Scientist: A tryptophan on a helix marks this site on the plasmid stabilization protein from Candidatus Woykebacteria, and the binder is a nanobody.

The target sequence is: MIVRITRRAEKELEALAPTIRAKVWKHIHTLETFPYPKGSVKLKGSGDIYRIRVGNYRILYIPNKNKISVMRIRHRREAYR

The starting nanobody is: QVQLQESGGGLVQAGGSLRLSCTASGRTFGIFYMGWFRQAPGKDREFVAAISWILDSTDNAGSVKGRFTISRDNAKNTVYLQMNSLKPEDTAVYYCAATKISSYGRAEDYDYWGQGTQVTVSS

Computed backbone of the complex, before any changes:
Amino acid sequence: MIVRITRRAEKELEALAPTIRAKVWKHIHTLETFPYPKGSVKLKGSGDIYRIRVGNYRILYIPNKNKISVMRIRHRREAYR
Amino acid sequence: QVQLQESGGGLVQAGGSLRLSCTASGRTFGIFYMGWFRQAPGKDREFVAAISWILDSTDNAGSVKGRFTISRDNAKNTVYLQMNSLKPEDTAVYYCAATKISSYGRAEDYDYWGQGTQVTVSS
Repeated sequence: MIVRITRRAEKELEALAPTIRAKVWKHIHTLETFPYPKGSVKLKGSGDIYRIRVGNYRILYIPNKNKISVMRIRHRREAYR
Repeated sequence: QVQLQESGGGLVQAGGSLRLSCTASGRTFGIFYMGWFRQAPGKDREFVAAISWILDSTDNAGSVKGRFTISRDNAKNTVYLQMNSLKPEDTAVYYCAATKISSYGRAEDYDYWGQGTQVTVSS
């Protein structure tokens, strides 16, 4: 699968502390080979939005055919919004 | 926002070896693949090799398989192209490049490019 990140997700990734940023980036890159890793959850609602947990952060992504768009990287507290 | 700097090019006899280096600086956390392309006079850029920035996967063009090896040193933000058994047809400007997507086979996949380093293989 071809993985890309949105401009918003890129800025959110940049704002992370270096250690967690590296962990998050590795999970994002691995989606190329394993688009639905263990612990991936499809969220409720009108979209095919999936979530992966990495520490206190969540990676929100949309698989569509042979492409994955990483939409957001959000702190778990913000995910209630 | 990523700057790429190649080094290690030069003149070498056929059958010889060279090692090219490419150092990345800036916001390297968003790179999927680093790759090498080459362009001979009057020809299009052609894919030579690519390596995943984080994972351990590599791929080489058929014309260089068994002769060229791509590797990386993430502590130095550097990718290497070890070029062995060089032939006159390997003469080209060699470009380092980086992708922001998880695709690497075409020049259109690459978002960042170095300025190139000349490799000349004499017979």

How do they meet?

Colleague: The binder's CDR1 and CDR2 gather around that tryptophan, target W25, and nearby H29, while CDR3 lies along the target's first strand. Numbering is sequential along each chain, with no antibody scheme. The structures and binding effects may be plausible, but all are computed, not measured.

Scientist: Each step is compared with the running best, initially this nanobody. Would ordering R27N with W53Q give me a better binder?

Colleague: No, it is predicted to be far worse. Binder R27 in CDR1 forms a salt bridge with target E14, which neutral asparagine cannot keep, and binder W53 in CDR2 grazes target H29. The variant cannot be placed reliably, so its new contacts are unknown.

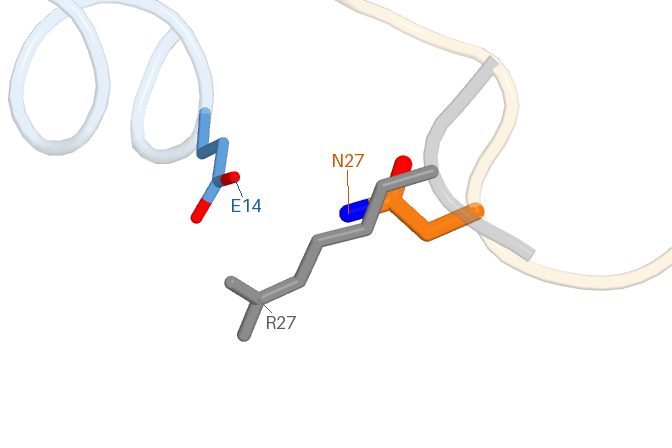
R27N beside target E14, with the old side chain gray, the new one orange and the target's residues blue. Throughout, dashed lines are the polar contacts of just the one model drawn; the description keeps to bonds found in a majority of the models.

Scientist: Does G30R with S103W help or hurt binding?

Colleague: It hurts predicted binding. Binder G30 in CDR1 just reaches target W25, and binder S103 in CDR3 rests against target I2. Two small residues become bulky, so crowding is plausible, though there is no trustworthy structure to show it.

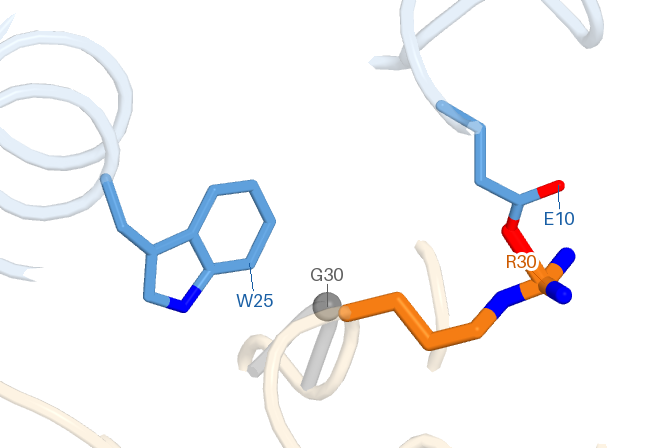
G30R with target E10 and W25.

Scientist: Is the variant with F29H and L55T predicted to be the better binder?

Colleague: No, predicted worse. Binder F29 in CDR1 lies against target E14 and R21, and binder L55 in CDR2 against target H29. Both replacements are more polar and may weaken that packing, but where they settle is uncertain.

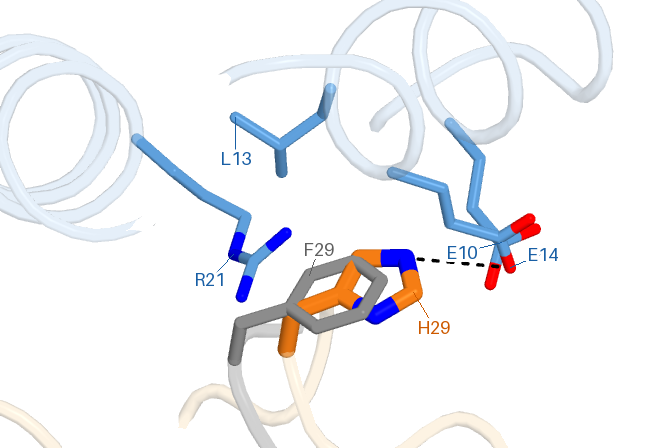
F29H with target E10, L13, E14 and R21.

Scientist: Would F29L with F32L improve on what I have?

Colleague: No, expect a much worse binder. CDR1 gives up both the ring against target E14 and R21 and the ring of binder F32, which covers target V3, W25 and H29. No dependable arrangement emerges. Leucine is hydrophobic too, which suggests that shape matters here.

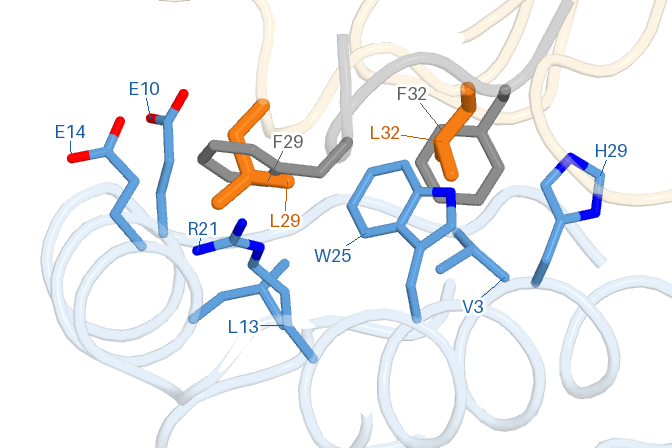
F29L and F32L with target V3, E14, R21, W25 and H29.

Scientist: Tell me whether I31A with F32L hurts or helps.

Colleague: It hurts, by the prediction. Binder I31 hydrogen-bonds to target W25 through its backbone, which alanine could in principle still do, while F32L again removes the ring beside W25. The variant's position is unclear, and the two effects cannot be separated.

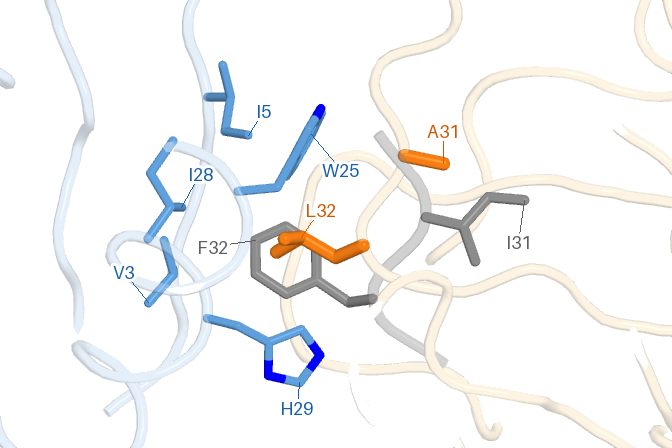
I31A and F32L with target V3, I5, W25, I28 and H29.

Scientist: Is F32Y with S102G predicted to bind better?

Colleague: No, far worse, and with no reliable placement. Binder S102 in CDR3 hydrogen-bonds to the backbone of target M1 and V3, and also pairs backbone to backbone with V3. Glycine loses the side-chain hydroxyl and may loosen the loop. Tyrosine adds a hydroxyl to the ring at binder position 32, but this step cannot show its separate effect.

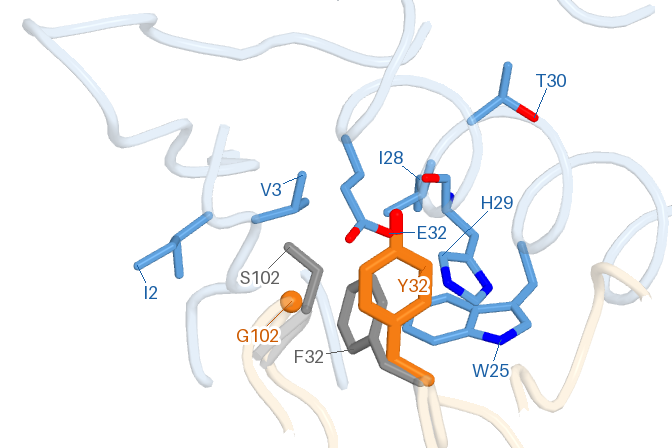
F32Y and S102G laid onto the earlier design's pose, with target V3, W25, H29 and E32.

Scientist: Would ordering I31Q with I101L get me a better binder?

Colleague: No, a worse one is predicted. Glutamine puts a polar side chain where the binder's backbone meets target W25, and leucine reshapes the CDR3 residue resting on target I2. The new contacts are too uncertain to explain the loss. The starting nanobody remains the running best.

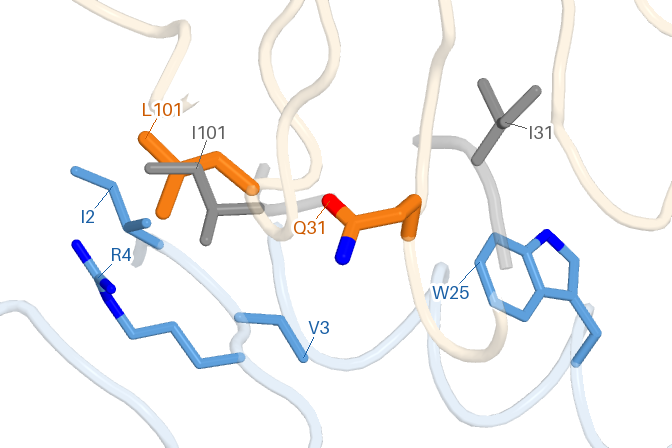
I31Q and I101L with target I2, V3, R4 and W25.

Scientist: Does F29A with F32Y hurt or help?

Colleague: It greatly helps predicted binding, and both substitutions enter the running best. Binder A29 keeps the contacts with target E14 and R21, adds L13, and makes backbone hydrogen bonds to E14 and W25. Binder Y32 retains target V3, W25 and H29, reaches I5, I28 and E32, and hydrogen-bonds to E32. Binder K100 also gains a backbone pairing with target I5.

There are losses: binder R27's salt bridge to target E14, and the hydrogen bonds from binder Y33 and S102 to target E32 and M1, respectively. Alanine may let CDR1 settle closer while tyrosine anchors it, but the credit belongs to the pair.

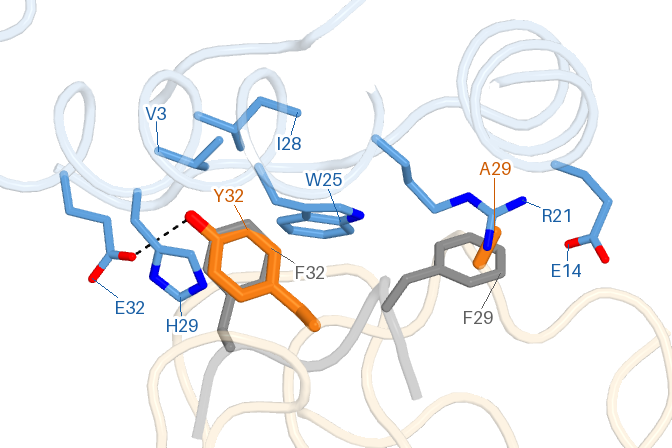
F29A and F32Y with target V3, E14, R21, W25, I28, H29 and E32.

Scientist: Is I101T with S102G predicted to beat that?

Colleague: No, predicted far worse. Binder I101 now lies against target I2 and R4, and binder S102 holds the backbone of target V3. The variant has no convincing placement. Both steps containing S102G fare badly, which casts suspicion on it without isolating it.

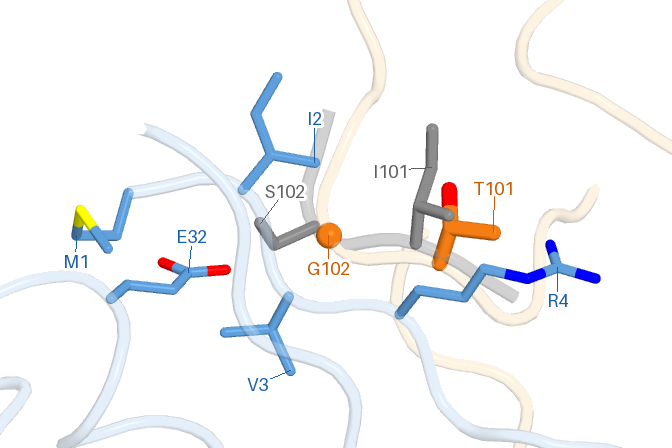
I101T and S102G with target M1, I2, V3, R4 and E32.

Scientist: Would G30S with K100L give me a better binder?

Colleague: No, a far worse one in the prediction. Binder G30 only skims target I5, E10, L13 and W25, whereas serine presses against E10. Binder L100 keeps the backbone pairing with target I5 and also meets E10, and binder S52 gains a hydrogen bond to target H29. Despite the added contacts, the space around target E10 may be overfilled.

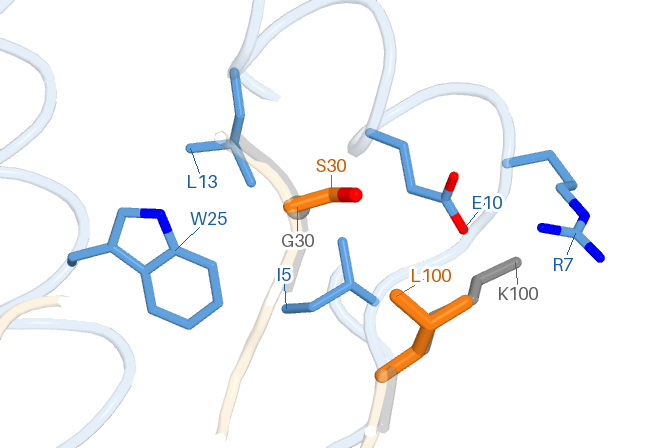
G30S and K100L with target I5, R7, E10, L13 and W25.

Scientist: Say whether A29S with Y32F helps or hurts.

Colleague: It hurts computed binding badly. Binder S29 still touches target L13 and hydrogen-bonds to E14, but loses the contact with R21 and the backbone bond to W25. Binder F32 loses target I5 and, lacking the hydroxyl, the bond to E32. Binder I31 and Y33 recover their starting hydrogen bonds, while K100 loses its pairing with target I5, suggesting a slide back toward the original fit.

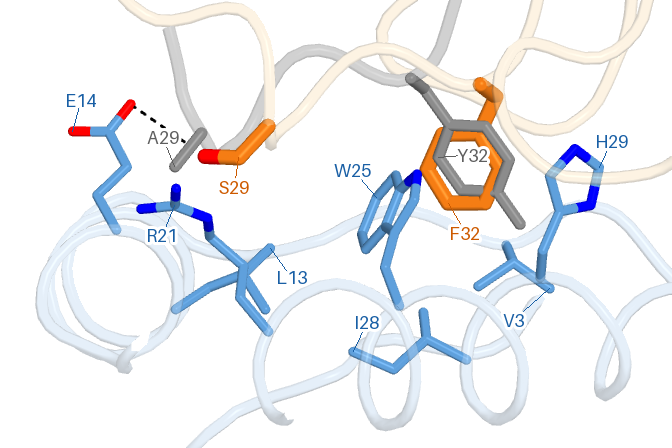
A29S and Y32F with target V3, L13, E14, R21, W25 and H29.

Scientist: Is the variant with L55M and K100V predicted to be the better binder?

Colleague: Yes, predicted better, and it becomes the running best. Binder M55 rests on target H29 as leucine does, and binder V100 keeps the backbone bond to target I5, so the contacts don't explain the gain. Valine favors an extended backbone and might steady the strand pairing, but either substitution could be responsible.

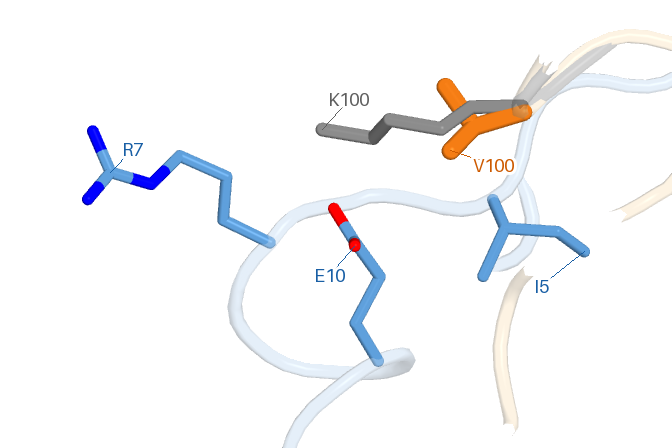
K100V with target I5, R7 and E10.

Scientist: Would ordering V100F improve on that?

Colleague: No, it is expected to bind worse. The backbone bond to target I5 survives, and the ring adds contact with target E10. This substitution stands alone, so valine is preferred to phenylalanine here, perhaps because a large nonpolar group sits poorly against a carboxylate.

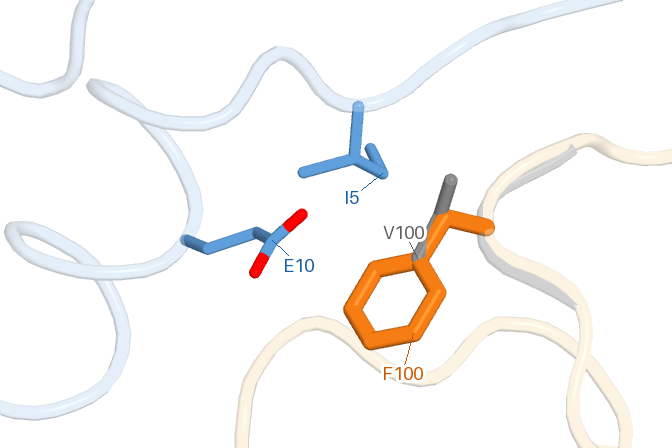
V100F with target I5 and E10.

Scientist: Does G30S with I31Y help or hurt?

Colleague: It hurts a great deal, as modelled. Binder S30 contacts and hydrogen-bonds to target E10, which glycine only brushes, while binder Y31 makes as little contact with target W25 as isoleucine. Binder R27 trades a like-charged neighbor, target K11, for a salt bridge with E10. Yet binder A29 comes off target L13, so those attractive polar contacts may come at the cost of CDR1's fit.

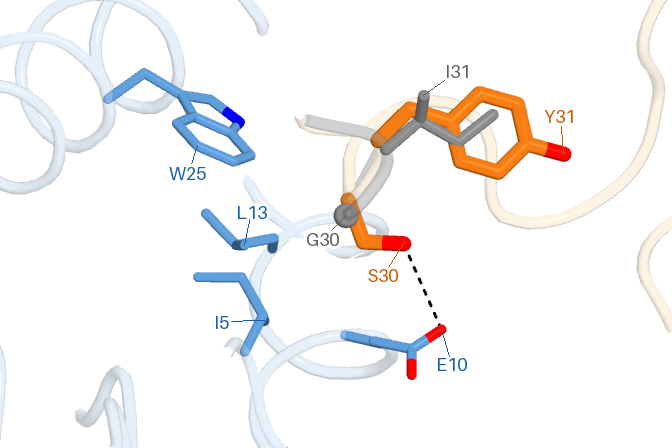
G30S and I31Y with target I5, E10, L13 and W25.

Scientist: Is the S102Y variant predicted to be better?

Colleague: No, predicted far worse. The binder's serine tucks against target V3 and E32 and bonds to the V3 backbone. Tyrosine has a hydroxyl too, but at the far end of a ring that probably cannot fit. Its actual placement is unresolved.

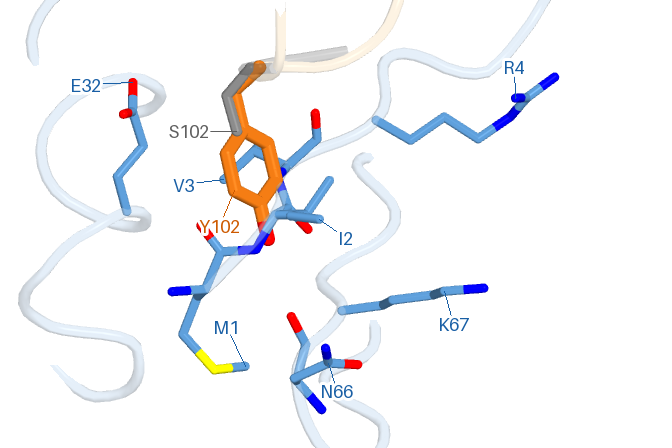
S102Y laid onto the earlier design's pose, with target M1, I2, V3, R4 and E32.

Scientist: Would I get a better binder from I31Y with V100Y?

Colleague: No, the prediction is far worse. Binder Y31 still hardly reaches target W25. Binder Y100 keeps the backbone pairing and spreads over target I5, E10 and W25, while binder R27 leaves target K11 for a salt bridge with E10. Excess bulk at position 100 would fit the phenylalanine result, though I31Y may contribute.

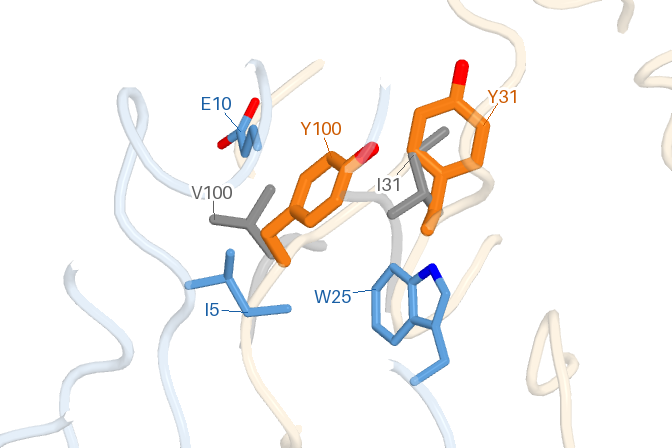
I31Y and V100Y with target I5, E10 and W25.

Scientist: Tell me whether I101S hurts or helps.

Colleague: It helps predicted binding and joins the running best. The binder's isoleucine leans on target R4, whereas serine only lightly touches I2, V3 and R4. Meanwhile binder V100 gains packing against target R4 and I5, and binder R27 against target E14. A smaller side chain may let its neighbor sit closer to the strand.

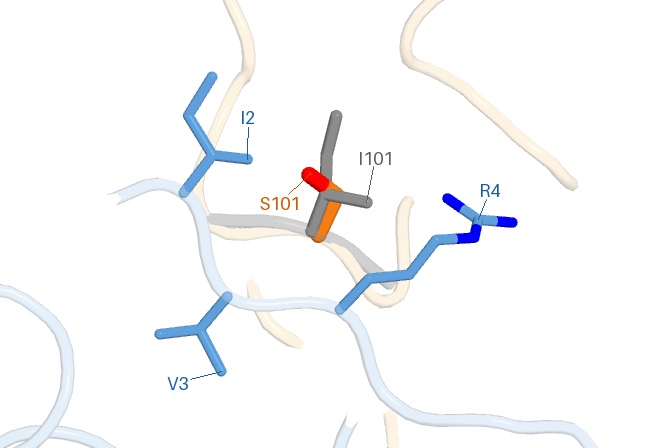
I101S with target I2, V3 and R4.

Scientist: Is I31D predicted to be the better binder here?

Colleague: No, predicted far worse. Binder I31 only grazes target W25, but aspartate brings a negative charge near target E10. Binder R27 loses its packing with target K11, binder T28 its backbone bond to target E14, and binder A29 its contact with target L13. Repulsion plausibly unsettles that whole stretch of CDR1.

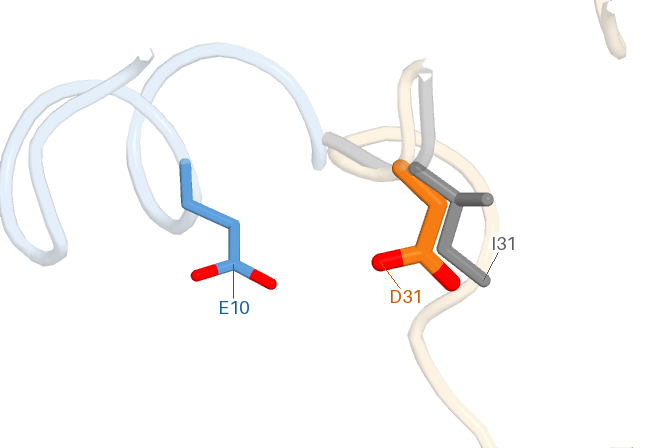
I31D with target E10.

Scientist: Which design is best overall?

Colleague: The one carrying F29A, F32Y, L55M, K100V and I101S. It is predicted to bind far better than the start, with a confidently modelled interface.

Its sequence is: QVQLQESGGGLVQAGGSLRLSCTASGRTAGIYYMGWFRQAPGKDREFVAAISWIMDSTDNAGSVKGRFTISRDNAKNTVYLQMNSLKPEDTAVYYCAATVSSSYGRAEDYDYWGQGTQVTVSS

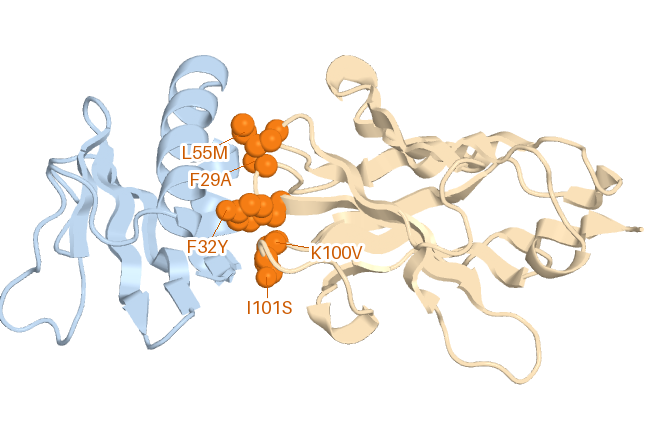
The whole final complex, with the target pale blue, the binder pale orange and the side chains that differ from the start as orange spheres.

Scientist: So what does this target want from a binder?

Colleague: The predictions favor a close backbone fit in two places. In CDR1, they favor small A29, against target L13, E14 and R21, together with Y32, whose ring covers target V3, I5 and W25 while its hydroxyl reaches E32. In CDR3, they favor compact residues along the target's strand: V100 pairing with target I5, S102 pairing with target V3, and a small serine between them. Hydrophobic I54 and M55 in CDR2 rest on target W25 and H29.

They disfavor aromatic bulk at binder positions 100 and 102, and a negative charge at position 31 near target E10. Replacing binder G30 or trimming S102 to glycine also looks risky, though those substitutions only appear alongside others. An extra contact or salt bridge is no assurance of better predicted binding, especially if it disturbs how these loops sit.